Mutating an antibody Fv against Vibrio ThiS

The binder covers a face of ThiS, a sulfur carrier protein from Vibrio, where hydrophobic strands lie between polar and acidic loops and lead into the C-terminal tail. All structures and binding effects described here are computed, not measured.

Target sequence: MQIKINDQTYSFEDGLTLSAVIDRQTLPQSGSVYALNEQIIPKVNWEKTPLKDGDEIALFQVIAGG

Starting design: VH: EVQLVESGPSLVKPSQTLSLTCSVTGDSSINRAWNWIRKFPGNKLEFMGYIIGLGYTIYKPSLKSRISITRDTSKNQYFLQLNSVTAEDTATYYCAREHQGLYRRDNRIDYWGQGTSVTVSS VL: DIQMTQTTSSLSASLGDGITISCRASQDISNYLNWYQQKPDGTVKLLIYYASTLHSGVPSRFSGSGSGTDYSLTISNLEQEDIATYFCQQDNSLPYTFGGGTKLEIK

Computed backbone of the complex, before any changes:
Amino acid sequence: MQIKINDQTYSFEDGLTLSAVIDRQTLPQSGSVYALNEQIIPKVNWEKTPLKDGDEIALFQVIAGG
Amino acid sequence: EVQLVESGPSLVKPSQTLSLTCSVTGDSSINRAWNWIRKFPGNKLEFMGYIIGLGYTIYKPSLKSRISITRDTSKNQYFLQLNSVTAEDTATYYCAREHQGLYRRDNRIDYWGQGTSVTVSS
Amino acid sequence: DIQMTQTTSSLSASLGDGITISCRASQDISNYLNWYQQKPDGTVKLLIYYASTLHSGVPSRFSGSGSGTDYSLTISNLEQEDIATYFCQQDNSLPYTFGGGTKLEIK
Repeated sequence: MQIKINDQTYSFEDGLTLSAVIDRQTLPQSGSVYALNEQIIPKVNWEKTPLKDGDEIALFQVIAGG
Repeated sequence: EVQLVESGPSLVKPSQTLSLTCSVTGDSSINRAWNWIRKFPGNKLEFMGYIIGLGYTIYKPSLKSRISITRDTSKNQYFLQLNSVTAEDTATYYCAREHQGLYRRDNRIDYWGQGTSVTVSS
Repeated sequence: DIQMTQTTSSLSASLGDGITISCRASQDISNYLNWYQQKPDGTVKLLIYYASTLHSGVPSRFSGSGSGTDYSLTISNLEQEDIATYFCQQDNSLPYTFGGGTKLEIK
């Protein structure tokens, strides 16, 4: 399956969850917001959110306030 | 190709609300933060706040009681409101696009508008 | 808030020279330091991000260096188009903060 993460497209085997892609690509977990097809996915739901071909993940880095 | 254009009044009276529009062409990507930054007389730059593509806002704490940043995604426009202005709010106001990468080190403000000059005076 | 200091407010150099512009943070910013160029017509462009990464389309005569609290922008082989004011900015912590700028003039 082809998954877009921000501006780049990646290939993965079928059947991965959002948490599996985050782990596989070593993407940030703390201080980050993930959206799947423009819908925010809370961290508690990452491991139970399946991905499919053509899905778009948007990742935002929350910078700690000073 | 990516263009940001600020628009709004050039003169605002004290105690009124300053309202500005940032019109964006050439980009509709969601992984952006849309910044408002102002430049005071004497060339001091100040970050005011941003709105991300999902609609969440971050404001500079000292402005938080007076500032509102909103969006109209159908028009690809972003709005700044600054309430209860004084002469100290006289500045050139910029909107600026921030790219949000996969890793924090790839984040950067990569496009700026030309700026719009606002004077607060009676 | 993190204070960003550019102690040199203006400098003058000749075409073909190299110059270095300094920027100091009031605390460690872990290379979250960006450089911008503002031309006399007001146009602002990103030059360098993450202390040393050259932004796409920026000439290789621009380079960034530094770590911790001390950062520098180096411009080699100065050209007429380099007449501008240069700002550093940290994005280690919110609110983002900027240096006071360094105006470059070419004789």

H: and L: mark the binder's heavy and light chains, and unprefixed residues belong to the target. Numbering is sequential along each chain.

At the start, CDR-H1 meets N6, D7 and A58, while CDR-H2 covers the patch around I40 and F60. CDR-H3 hydrogen bonds to N6 and Q61, and CDR-L3 lies along the tail. Each trial modifies the best design so far and is compared with it.

Model output for H:L102→I + H:R104→Y: impaired binding to the target. Originally, H:L102 rests against I5, N6, Y10 and L27 and hydrogen bonds to Q61 through its backbone, while H:R104 lies against I63. The variant has no reliable pose, so the cost cannot be traced to either CDR-H3 mutation.

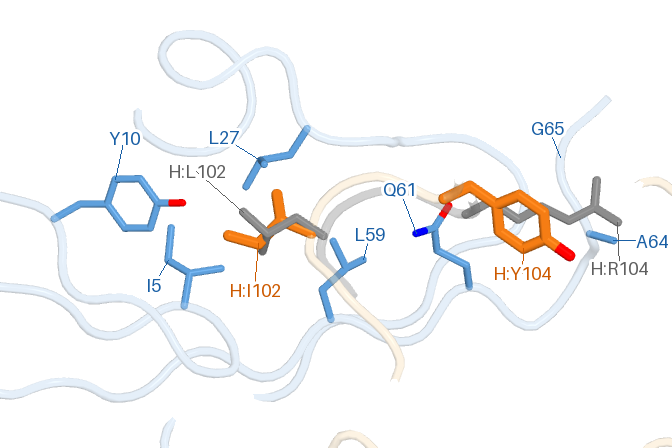
H:L102→I + H:R104→Y, with old side chains in gray, new ones in orange, and target residues including I5, Y10 and Q61 in blue. Only one of the repeated predictions is pictured each time, with dashes for its possible hydrogen bonds; the text follows the consensus of the predictions, so the two can differ.

In the H:I30→V + H:R104→Y variant, the binder's predicted hold on the target is weaker. Valine shortens the CDR-H1 side chain that meets A58, but the new placement is too uncertain to interpret. The recurring H:R104→Y is a suspect, although it is never tested alone.

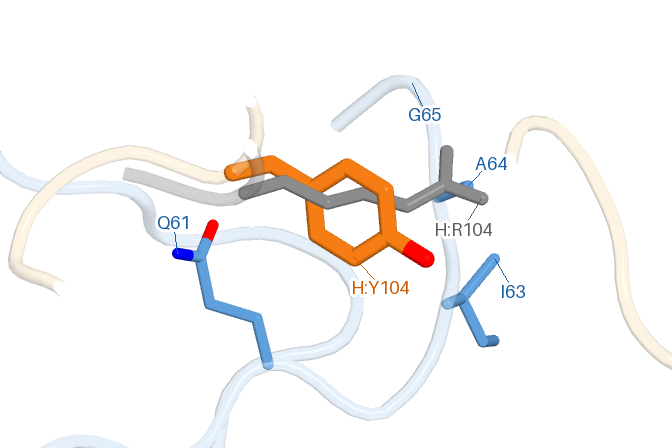
H:R104→Y beside Q61, I63, A64 and G65.

Assuming the binder acquires L:D91→F, the complex is expected to be about as stable as before. Both side chains only graze I63, so the ring apparently finds little to cover. H:I58 gains contact with V62 while L:Y96 loses I63. The starting design stays.

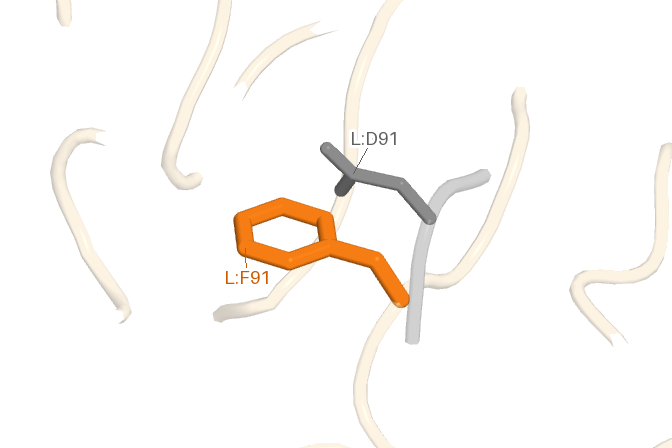
L:D91→F, with no target residue near enough to draw.

Were the binder to take on H:L54→K + H:G55→D, the predicted result would be an improvement in binding. In CDR-H2, leucine's packing against A35, E38, I40 and F60 gives way to a hydrogen bond between the backbones of H:K54 and E38. Position H:55 has no lasting contact either way.

The changes spread: framework residue H:R71 forms a salt bridge with E38, H:I30 reaches E56 and H:I52 reaches V33. The H:R32 salt bridge to D7 disappears, as do CDR-H3 contacts with Q25 and L27. The benefit may come from reseating the binder around E38. Both mutations are carried forward.

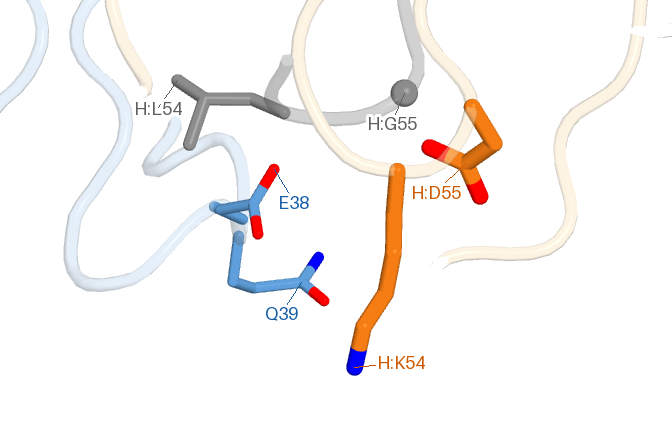
H:L54→K + H:G55→D near E38 and Q39, with the old binder laid onto the new pose.

As a result of H:I30→R + H:H99→Q, predicted affinity decreases. Arginine forms salt bridges with E38 and E56 but gives up isoleucine's packing on A58. Glutamine loses histidine's faint contact with D7, and the backbone bond from H:Q100 to N6 goes too. Exposed salt bridges compete with water and may not repay these losses.

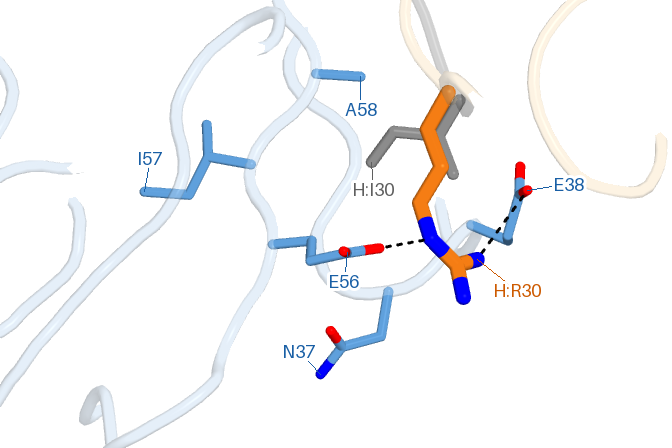
H:I30→R near E38, E56 and A58.

Model output for H:A33→D: severely impaired binding to the target. Either residue only brushes F60, yet the backbone bond between H:K54 and E38 is lost. A carboxylate may be poorly accommodated at this CDR-H1 position, near a hydrophobic surface, and could disturb the neighboring loop.

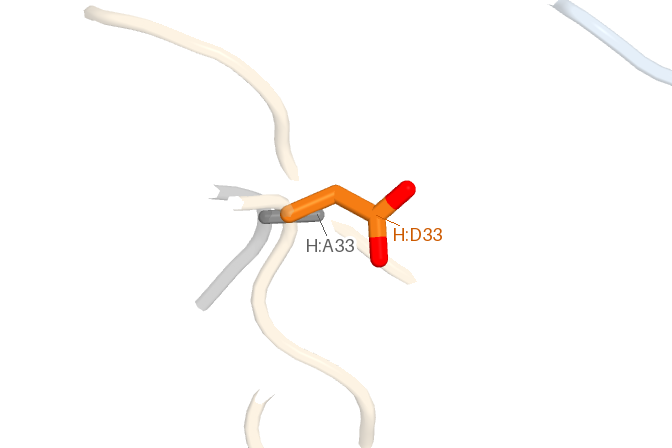
H:A33→D, with no target residue within drawing range.

In the H:Q100→N variant, the binder's modelled hold on the target is essentially unchanged. The shorter amide still meets F60, and its backbone still bonds to N6. The hydrogen bond to the Q61 backbone is lost, suggesting that it contributes little. Glutamine is retained.

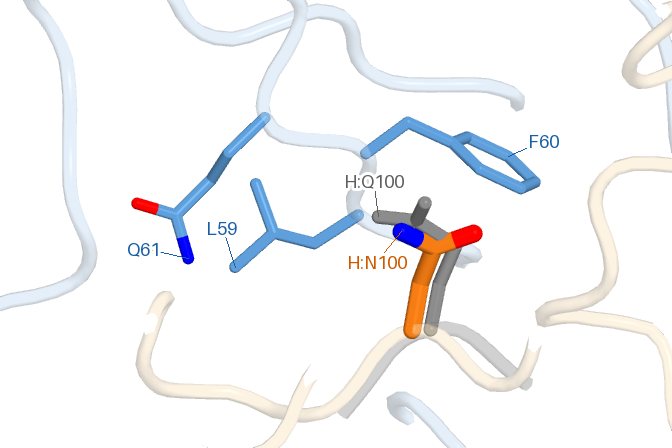
H:Q100→N beside L59, F60 and Q61.

Assuming the binder acquires H:N31→D + H:G101→I, the complex is predicted to be much less stable. Beforehand, H:N31 rests on N6, and H:G101 lies close to N6, L59 and Q61. No dependable pose emerges afterward. Isoleucine might crowd the loop, or aspartate might repel D7, but these possibilities cannot be separated.

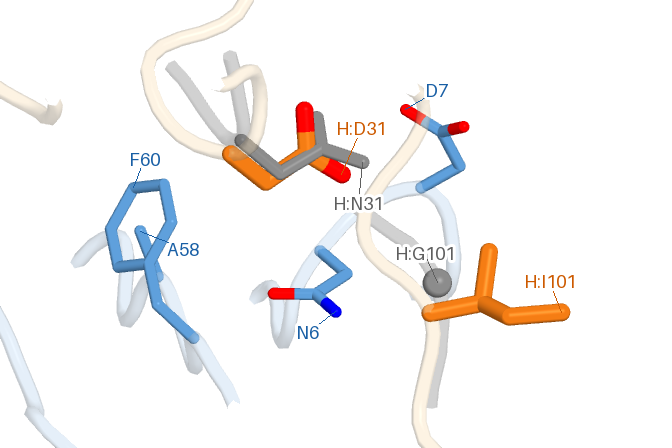
H:N31→D + H:G101→I near N6, D7, A58 and F60.

Were the binder to take on H:K54→F + H:Y56→L, the expected result would be a loss of binding. Phenylalanine lies against E38 without the backbone bond, and leucine scarcely reaches V33 and I40, which tyrosine covers. Losing either the polar anchor or the ring's reach could account for this.

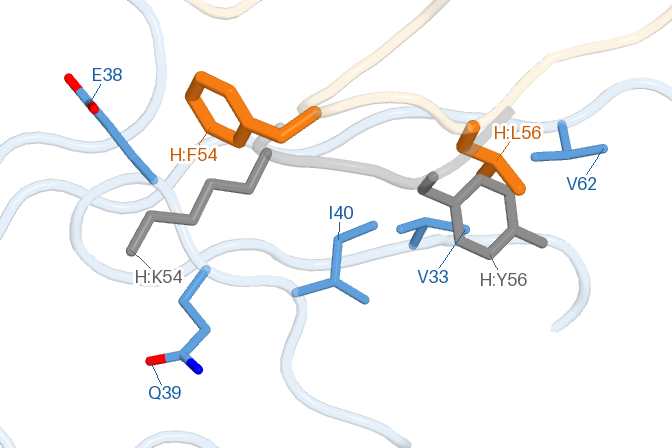
H:K54→F + H:Y56→L near V33, E38 and I40.

As a result of H:Y50→R + H:I58→L, computed affinity decreases. Both original CDR-H2 residues lightly contact V62. Arginine bonds to the Q61 backbone, while leucine makes no lasting contact. Meanwhile, H:L102 loses its backbone bond to Q61 and H:I30 leaves E38, so the new bond may come at the expense of more useful contacts.

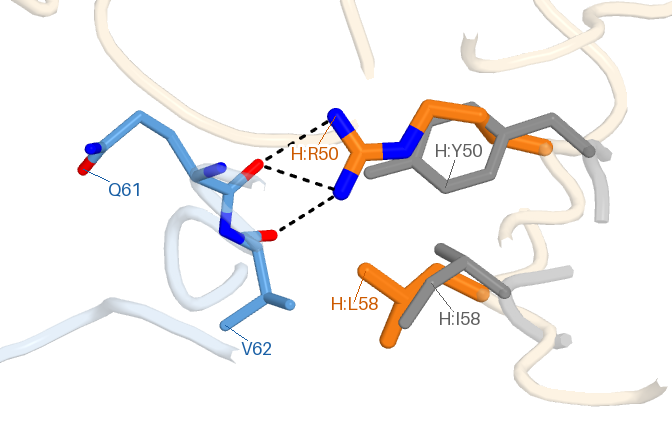
H:Y50→R + H:I58→L beside Q61 and V62.

Model output for H:I30→T + H:H99→Q: impaired binding to the target. Threonine keeps E38 but loses E56 and A58, and glutamine, like histidine, just grazes D7. New bonds to D7 from H:S29 and H:R32 do not compensate. Isoleucine's hydrophobic bulk may matter, but H:H99→Q also accompanies the earlier arginine mutation and could explain both results.

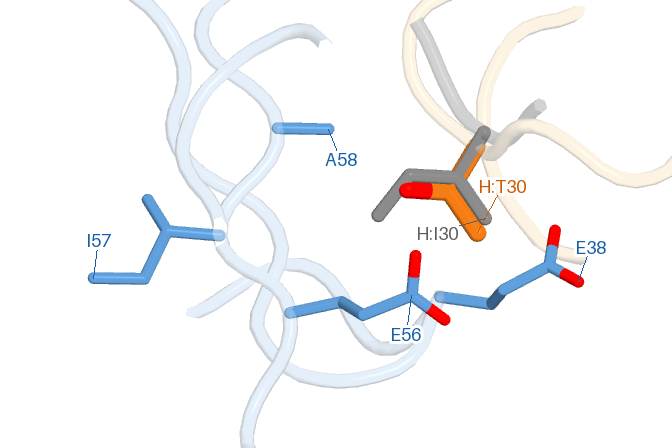
H:I30→T near E38, E56 and A58.

In the H:R32→Y + H:H99→R variant, the binder's hold on the target is predicted to be weaker. Tyrosine, like the arginine it replaces, hardly meets F60, while H:R99 turns a faint contact with D7 into a salt bridge. The contacts do not explain the decline.

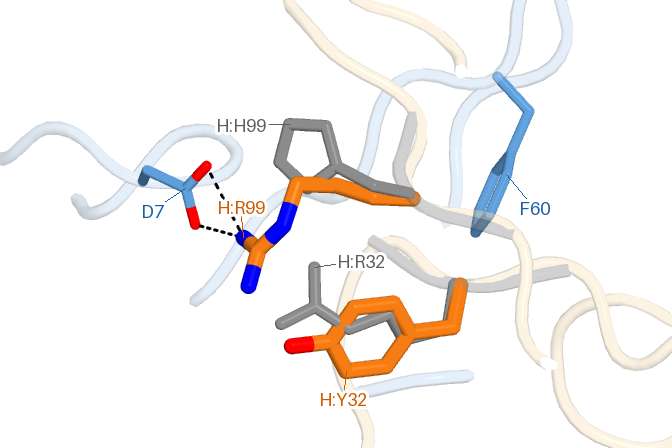
H:R32→Y + H:H99→R near D7 and F60.

Assuming the binder acquires H:I52→V + H:L102→F, the modelled complex is less stable. Valine keeps F60 but loses V33 and I40. Phenylalanine adds I5, L27 and L59 to leucine's contact with N6, yet the backbone bond from H:Q100 to N6 disappears. Either the thinner CDR-H2 packing or a ring that displaces CDR-H3 could be responsible.

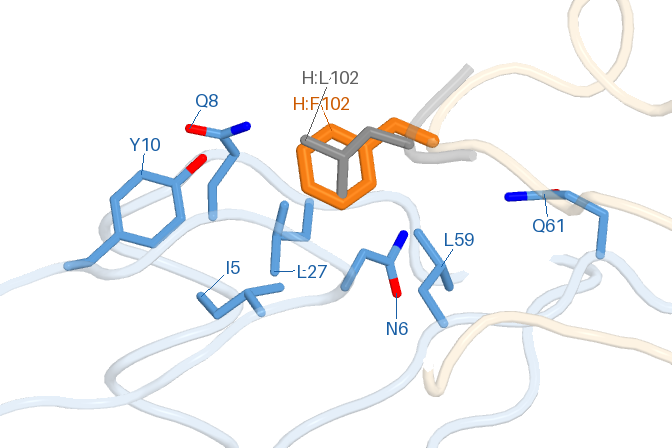
H:L102→F among I5, N6, L27 and L59.

Were the binder to take on H:Y103→H, the predicted result would be an improvement in binding. Both rings only skim Q61, but neighboring H:L102 now packs against Q8. The smaller ring may let CDR-H3 settle more closely. This mutation joins the best design so far.

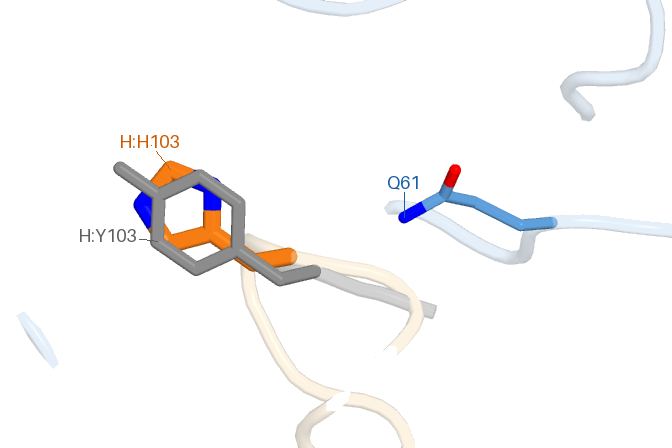
H:Y103→H beside Q61.

As a result of H:S28→K + L:N92→Y, predicted affinity increases. Position H:28 has no persistent target contact before or after, L:92 remains at the fringe of I63, and H:I58 loses contact with V62. Added positive charge might suit the acidic target, but the contacts offer no explanation. Both mutations are carried forward.

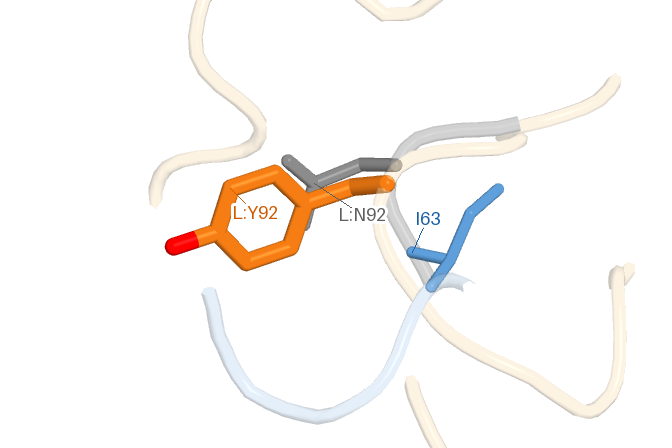
L:N92→Y beside I63.

Model output for H:R32→M + L:S93→V: essentially unaltered binding to the target. Methionine stays as marginal to F60 as arginine. Valine packs against A64 and G65, whereas serine only brushes I63. Losses between H:I30 and E38, H:G101 and N6, and H:L102 and I5 may offset that gain. Neither mutation is kept.

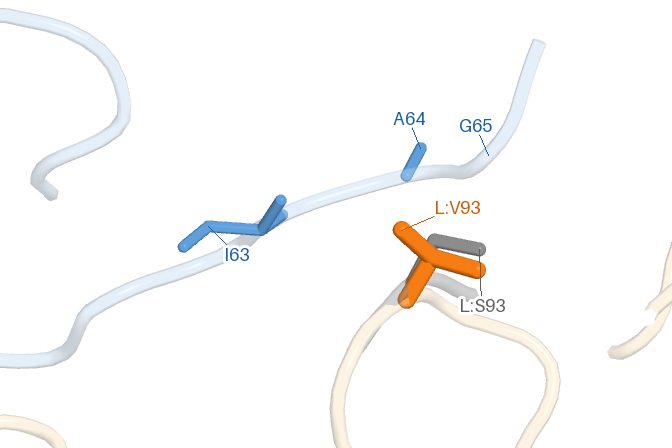
L:S93→V near I63, A64 and G65.

In the H:L102→G variant, the binder's predicted hold on the target is far weaker. Glycine gives up leucine's packing against I5, N6 and Q8, along with the backbone bond to Q61. H:Q100 also loses its bond to N6. Leucine probably both fills this site and steadies the loop.

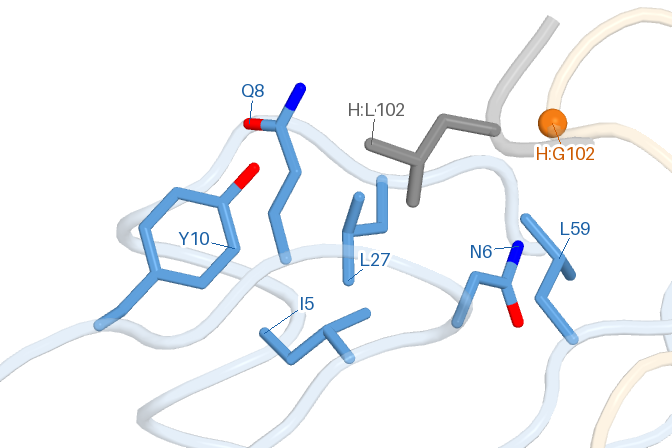
H:L102→G near I5, N6, Q8 and L59.

The best design overall carries H:S28→K + H:L54→K + H:G55→D + H:Y103→H + L:N92→Y. It is predicted to bind far better than the start, with a confidently modelled interface.

Final design: VH: EVQLVESGPSLVKPSQTLSLTCSVTGDKSINRAWNWIRKFPGNKLEFMGYIIGKDYTIYKPSLKSRISITRDTSKNQYFLQLNSVTAEDTATYYCAREHQGLHRRDNRIDYWGQGTSVTVSS VL: DIQMTQTTSSLSASLGDGITISCRASQDISNYLNWYQQKPDGTVKLLIYYASTLHSGVPSRFSGSGSGTDYSLTISNLEQEDIATYFCQQDYSLPYTFGGGTKLEIK

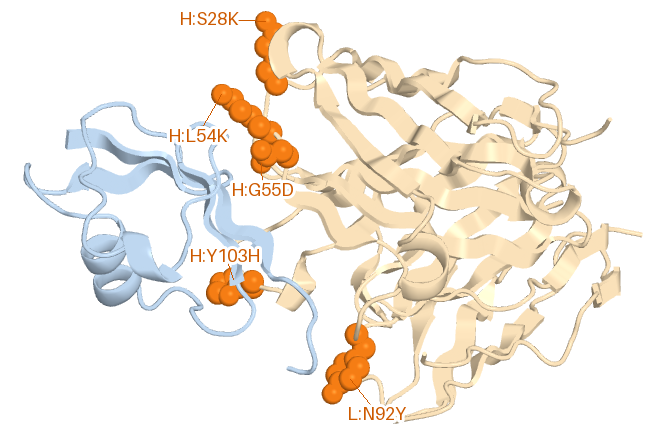
The final complex, with the target in pale blue, the binder in pale orange and the mutated side chains as orange spheres.

Against this face of ThiS, the predictions favor a medium-sized hydrophobic residue at H:102, packed against I5, N6 and Q8, with CDR-H3 backbone bonds to N6 and Q61. The amide at H:100 can be glutamine or asparagine, and histidine is preferred to tyrosine at H:103. Evidence from paired mutations supports keeping H:I52 and H:Y56 over the V33, I40 and F60 patch, H:I30 against A58, and glycine at H:101.

At the edges, the favored arrangement has H:K54, accompanied by H:D55, bonding to the E38 backbone while H:R71 supplies a salt bridge. L:L94 holds the tail at V62 and I63. H:K28 and L:Y92 are favored together, for reasons that remain unclear.

The predictions argue most clearly against aspartate at H:33, glycine at H:102 and the combination H:N31→D + H:G101→I. They also discourage the tested pairs that replace H:H99 or H:R104, and they give little reason to trade established packing or backbone bonds for extra salt bridges.